# Exploring a minibinder's interface with a Leptospira AlpA family regulator

The target was an AlpA family transcriptional regulator from Leptospira, or possibly one domain of it: MNALATKTSKIKLSSHIRKLFYSPKEFGRILGKSEKTILRWDERGDFPFPRYDFGERSSGWLISDVEKWLNSRASKKDKT

The starting design was a 71-residue minibinder with three helices: SNMNEGELAAARRVVRQIRRLLRRLRRYNPKYADIWRTVVYRARYDLEVLREIREVVREILRDYEEAAAAQ

Predicted structure:
């Protein structure tokens, strides 16, 4: 097996997508929840935007989708 | 809010550029390219997001092409 092919297949994808996607851990930090909870909420359909799964822990939600949704919630829901 | 005609034309141009990159990426990883096609379609009216997608896809493709050249 070629070591370069193995190296390429294993690690570069997750580092590249961090510019565009929140991981489940990052999204959890935003909402004050564990990544397990975020993934469970996503599976239930609680978010109005898709999760993209590129494999090898390269999954998450577009930062722009999350930010628009958070801004929309803040606009609709006055802070008490 | 609504893009003006100039911004829409720019977005369409960036979508075409990304689609050309995805044709190349498909040769290395077709499932990965198909996921990016969906991301691009959903973002097609958001020029800033499209420019970020283009940068990320360029970086990914460069890594595949560099690995292929080393073989």
């Amino acid at each position: 097996m070629n070591a370069l092919a193995t190296k390429t297949s294993k690690i570069k994808l997750s580092s590249h997508i961090r510019k565009l996607f929140y991981s489940p851990k990052e999204f959890g930090r935003i909402l004050g929840k564990s990544e397990k909870t975020i993934l469970r909420w996503d599976e239930r359909g609680d978010f109005p935007f898709p999760r993209y799964d590129f494999g090898e822990r390269s999954s998450g939600w577009l930062i722009s989708d999350v930010e628009k949704w958070l801004n929309s919630r803040a606009s609709k829901k006055d802070k008490t | 809010s609504n893009m003006n005609e100039g911004e829409l034309a720019a977005a369409r141009r960036v979508v075409r550029q990304i689609r050309r990159l995805l044709r190349r990426l498909r040769r290395y990883n077709p499932k990965y390219a198909d996921i990016w096609r969906t991301v691009v379609y959903r973002a097609r009216y958001d020029l800033e997001v499209l420019r970020e997608i283009r940068e990320v896809v360029r970086e990914i493709l460069r890594d595949y092409e560099e690995a292929a050249a080393a073989q």

The site had three main parts. A target strand carrying Y52 and F54 met the binder's second helix. A target helix bearing H16, K19 and L20 lay against the binder's third helix, with binder W36 reaching between these two surfaces. Finally, target D65 and K68 formed salt bridges with binder R42 and D46.

All structures and binding effects described here were predicted by computer, not measured. A script chose the substitutions, and each design was built on and compared with the incumbent, the best design up to that point.

## The target's aromatic strand

The first design made the substitution I35→L in the binder's second helix, where isoleucine rested against target Y52 and F54. The result was a far poorer predicted binder, with no reliable placement on the target. Leucine has the same atoms as isoleucine but branches one carbon farther from the backbone, so shape may have mattered more here than greasiness alone.

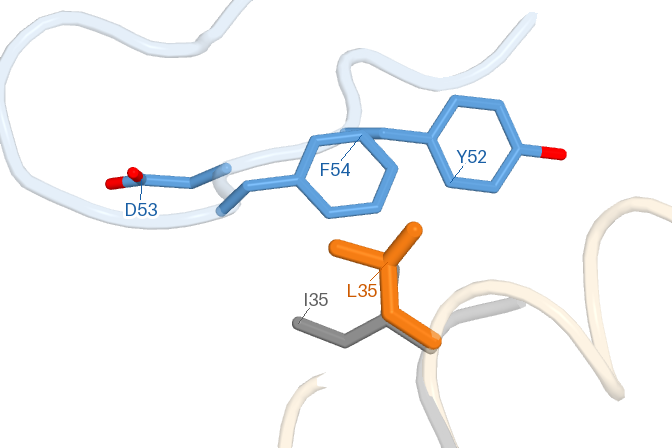
I35→L overlaid on the earlier design's pose, with the old side chain in gray, the new one in orange and target Y52, D53 and F54 in blue. Dashes in these pictures mark polar contacts in a single prediction; some don't hold up in repeat predictions, and the text doesn't count them.

Next, I35→Q was paired with T38→M, one turn along the helix, where threonine only grazed target Y52. This too was a much poorer predicted binder. Its pose was too uncertain to read contacts from. Losing isoleucine's fit against the target's aromatic rings could have been responsible, but so could the longer methionine.

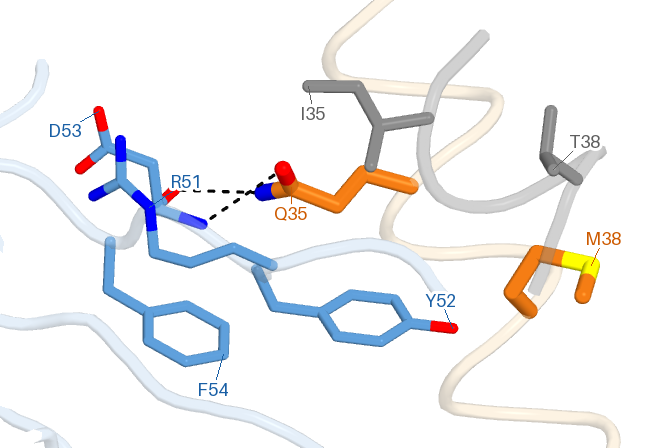
I35→Q and T38→M beside target R51, Y52, D53 and F54.

## The binder's tail and the target's helices

Q71→A shortened the binder's C-terminal residue, which had no lasting contact with the target. Predicted binding was essentially unchanged, and the starting design remained the incumbent. Alanine found no steady partner either.

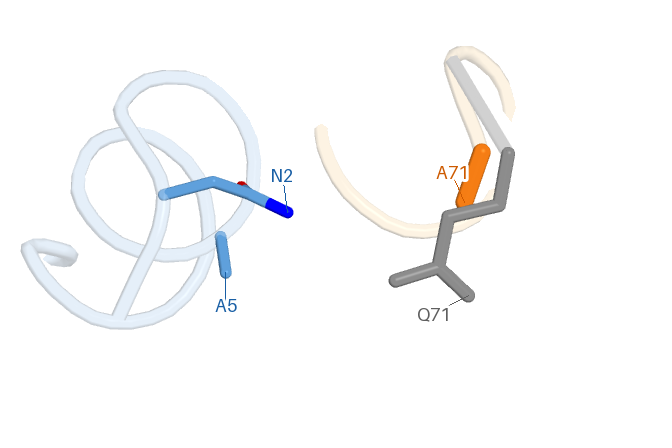
Q71→A with target N2 and A5.

In the binder's third helix, D63→L replaced an aspartate that was hydrogen bonded to target H16. The design came out a far poorer predicted binder and could not be positioned with confidence. Leucine's side chain cannot form hydrogen bonds, so losing the link to histidine was a plausible cause.

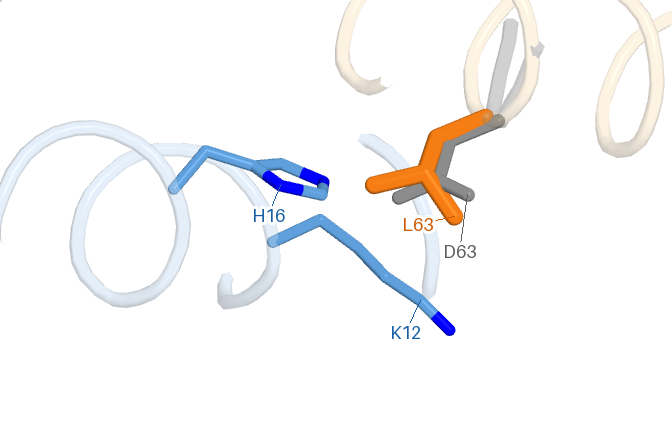
D63→L overlaid on the earlier design's pose, near target K12 and H16.

A43→K and E52→Q came together. Binder A43, in the second helix, had no consistent partner, while binder E52, in the third, leaned on target L20. The pair made a better predicted binder, which became the incumbent.

The new K43 lay against target L62 and formed a salt bridge with target D65, although it also approached the positive charge of target K68. Q52 kept the contact with L20. Elsewhere, binder V39 lost touch with target F21, and binder D46 lost its salt bridge to K68. Lysine's hydrocarbon stem and charged tip suit a leucine beside an aspartate, which may explain the gain, but neither substitution was tested alone.

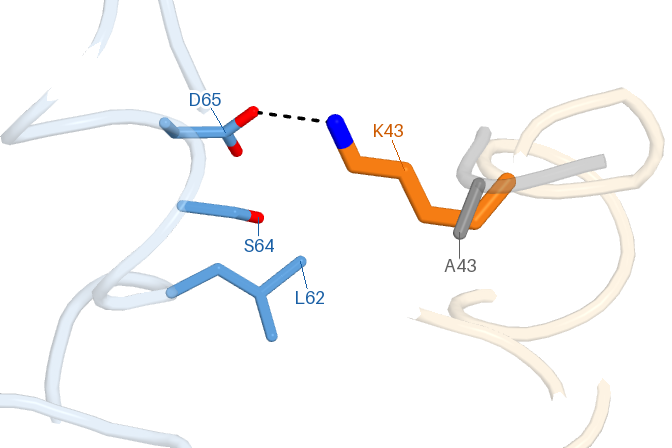
A43→K beside target L62, S64 and D65.

Back at the tail, Q71→S replaced a glutamine that now brushed target K7 and T8. It was neither a better nor a poorer predicted binder and was not kept. Serine only skimmed target L4, apparently trading one faint contact for another.

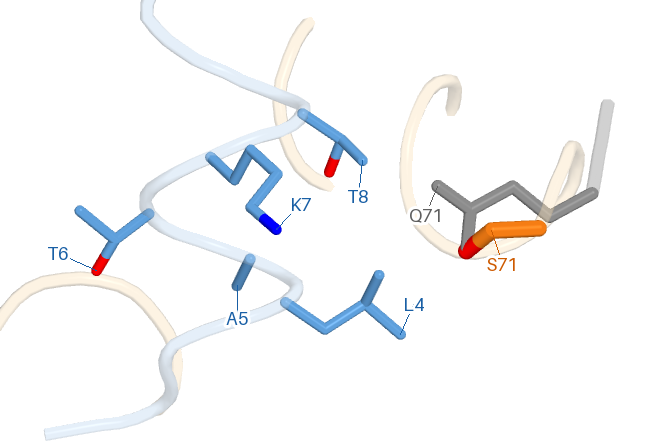
Q71→S near target L4, A5, T6, K7 and T8.

## Around target D53

I35→T put a smaller, polar side chain where isoleucine still sat against target Y52 and F54. A better predicted binder emerged and took over as the incumbent.

Threonine kept both aromatic contacts, settled against target D53 and hydrogen bonded to that residue's backbone. Binder V39 also regained target F21 while letting go of L62. Like isoleucine, and unlike leucine or glutamine, threonine branches at its first side-chain carbon. It probably preserved that compact fit while offering a hydroxyl to the strand's backbone.

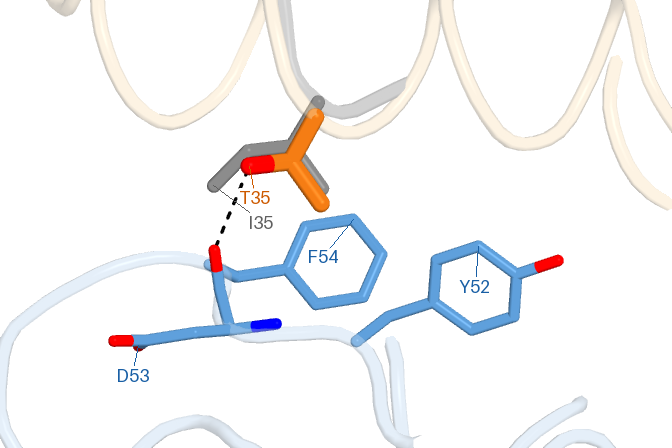
I35→T against target Y52, D53 and F54.

The following design combined the reversal T35→I, removing the hydroxyl bonded to target D53, with Q71→V, at a glutamine in slight contact with target L4 and T8. This was a poorer predicted binder, so threonine stayed.

Isoleucine touched target Y52 and F54 but not D53, and binder V39 switched back from target F21 to L62. Valine rested on target K7, and binder D63 picked up target I11. The missing hydrogen bond was the likeliest cause, given the previous design, though a contribution from valine could not be excluded.

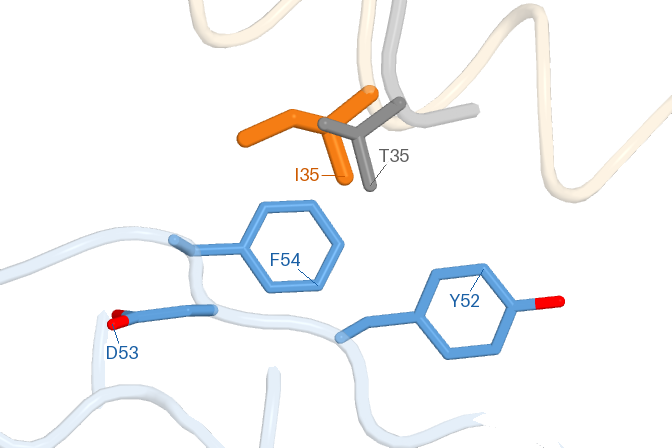
T35→I against target Y52, D53 and F54.

K31→R changed a lysine early in the binder's second helix that lay against target D53. The prediction hardly moved, and lysine was retained. Arginine formed a salt bridge with D53 and touched target G55. Surface salt bridges often add little because water already stabilizes both charges, which may have been the case here.

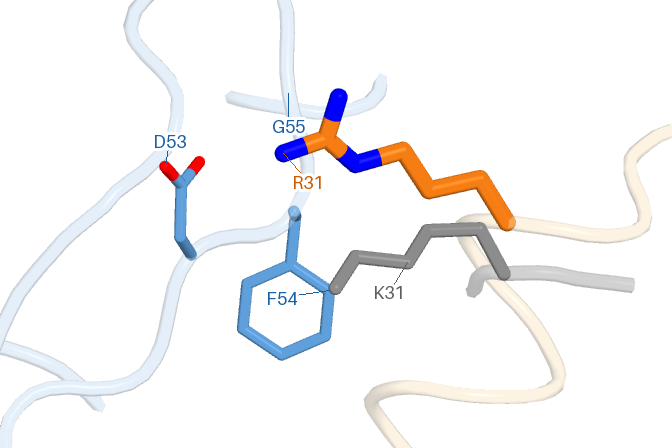
K31→R near target D53, F54 and G55.

## Across the H16 helix and the strand

I60→P placed proline in the binder's third helix, where isoleucine contacted target H16. As a predicted binder, the design was about level with the incumbent and did not replace it. Proline still touched H16, binder E59 gained a hydrogen bond to that histidine, and binder V39 and D63 picked up target L62 and I11, respectively. Proline usually disrupts helices, and these contacts did not clearly explain why it was tolerated.

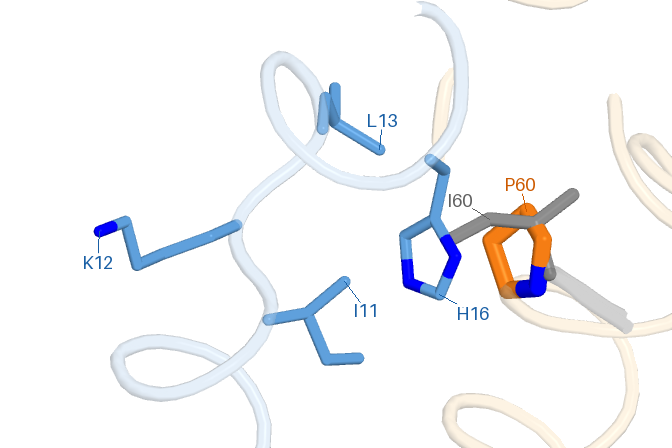
I60→P with target I11, K12, L13 and H16.

T35→Q lengthened the binder residue that nestled against target Y52, D53 and F54 and bonded to the strand's backbone. It gave a poorer predicted binder and was dropped. Glutamine kept the backbone hydrogen bond and the F54 contact but no longer fitted against Y52 or D53, while binder I53 slipped away from target L20. The hydrogen bond thus seemed to work best when delivered by a short, branched side chain.

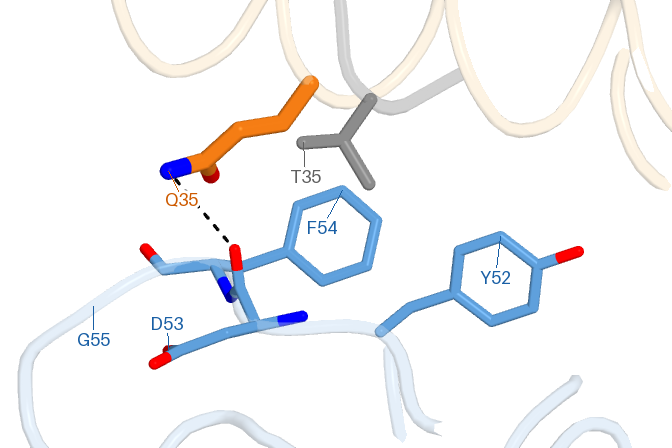
T35→Q beside target Y52, D53, F54 and G55.

In the third helix, E59→D shortened the binder's salt-bridge partner for target K19. Predicted binding held steady, and the incumbent stood. Aspartate preserved the bridge, and binder D63 added a contact with target I11. The flexible target lysine could presumably reach either acid.

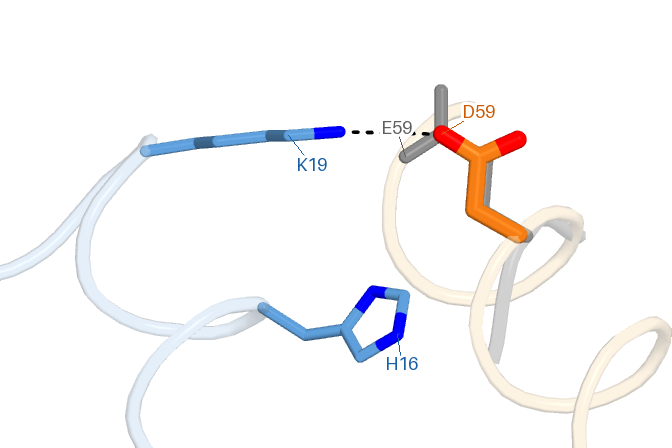
E59→D with target H16 and K19.

## The binder's tail and first helix

Q71→N trimmed the terminal glutamine, which lightly touched target L4 and T8. The outcome was a comparable predicted binder, and it was set aside. Asparagine made no persistent contact, consistent with a tail that contributed little.

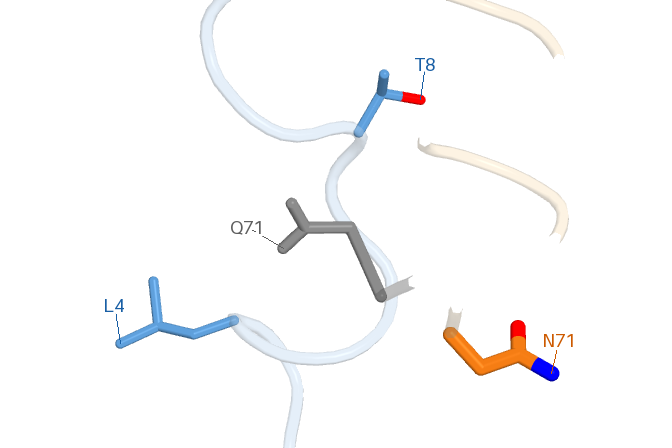
Q71→N near target L4 and T8.

L21→M altered a leucine in the binder's first helix that had no regular contact with the target. It made no appreciable difference to the prediction and was not carried forward. Methionine likewise stayed out of the interface.

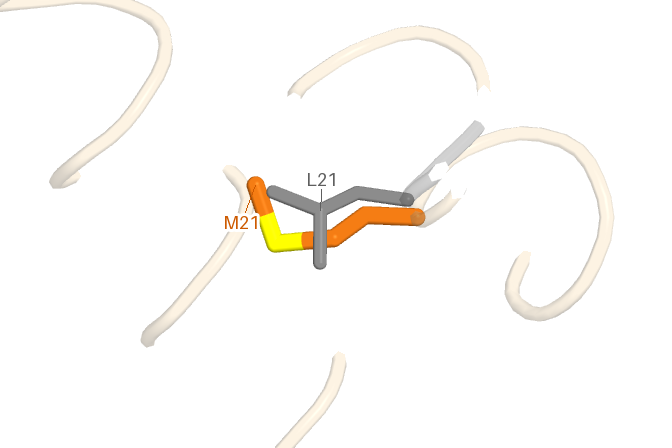
L21→M, with no target residue close enough to be drawn.

## Along the target from L13 to L20

Y32→V exchanged a large aromatic residue in the binder's second helix for a small, branched one. The tyrosine had been touching target L13, I17 and F54. This design was a better predicted binder and became the new incumbent.

Valine held on to L13 and F54, while binder W36 took over the contact with I17 and binder D63 gained target I11. Binder T35 no longer pressed against target D53, though its hydrogen bond survived, and binder I53 eased off target L20. Removing the bulky ring may have let the tryptophan settle more fully into the hydrophobic patch.

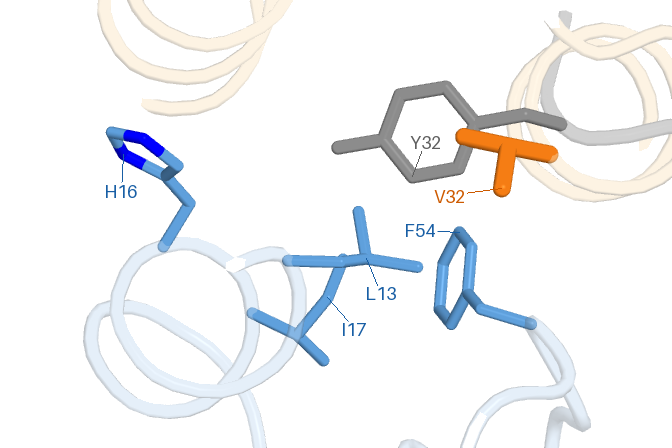
Y32→V among target L13, H16, I17 and F54.

R27→K was combined with I53→V. Binder R27, in the first helix, only just reached target N2 and A5, and binder I53, in the third, now made glancing contact with target L20. Together they yielded a similar predicted binder, and neither was adopted. Lysine had no stable partner and valine still grazed L20, suggesting that both positions were peripheral.

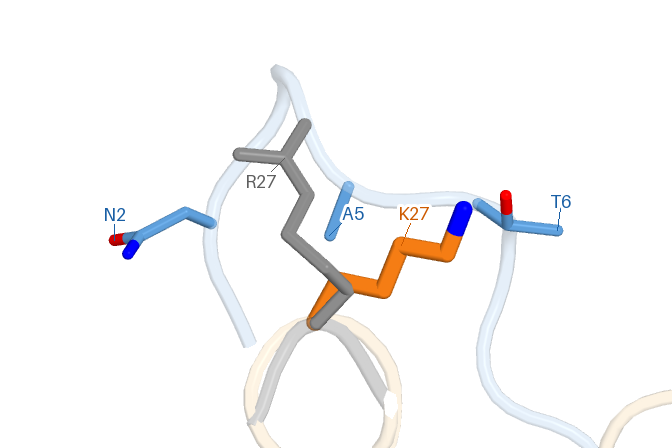
R27→K near target N2, A5 and T6.

E59→Q removed the charge from the binder glutamate paired with target K19. Predicted binding was about the same, leaving the incumbent in place. Glutamine hydrogen bonded to K19, and binder N29 gained a hydrogen bond to target E56. A neutral polar partner appeared to serve the lysine about as well as an acid.

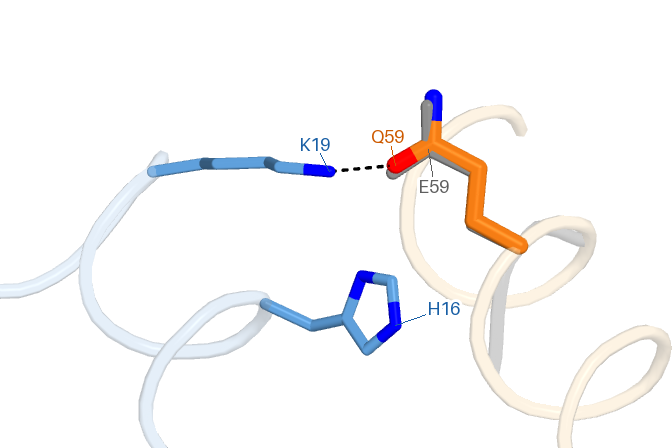
E59→Q with target H16 and K19.

## The interface as a whole

The best design overall carried Y32→V, I35→T, A43→K and E52→Q. It was a far better predicted binder than the starting design, with a confidently modelled interface in which binder D46 again paired with target K68.

Its sequence was: SNMNEGELAAARRVVRQIRRLLRRLRRYNPKVADTWRTVVYRKRYDLEVLRQIREVVREILRDYEEAAAAQ

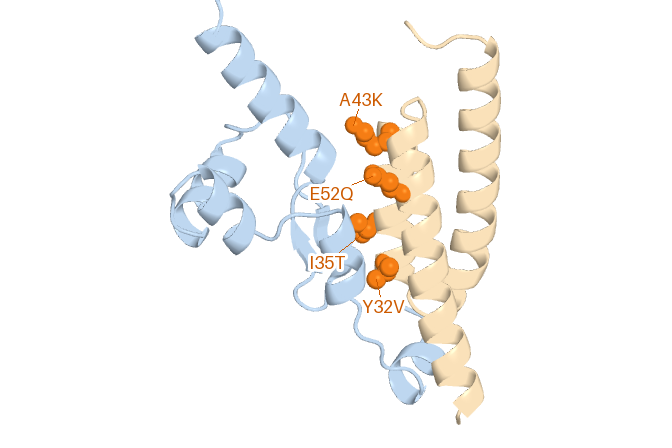
The final complex, with the target in pale blue, the binder in pale orange and the side chains that differ from the start as orange spheres.

The predictions favored a hydrophobic center built around binder W36, which touched target I17, L20, F21 and F54. Compact nonpolar side chains at binder positions 32, 39 and 56 surrounded it. Valine was preferred to tyrosine at 32, whereas positions 36, 39 and 56 were never varied, so their roles rested on modelled contacts alone. At position 35, the preference was for threonine, which could both fit against target Y52 and F54 and hydrogen bond to the backbone of D53.

Around that center, the favored design offered positive side chains at binder 42 and 43 to target D65, although K43 was only ever introduced alongside Q52. It also offered an acid at 46 to target K68 and a hydrogen-bonding aspartate at 63 to target H16. Position 59 accepted either an acid or an amide opposite target K19, and the substitutions tried at 21, 27, 31, 53, 60 and 71 brought no evident gain. Above all, the predictions argued against leucine or glutamine at binder position 35, and against replacing the polar partner of target H16 at position 63 with leucine.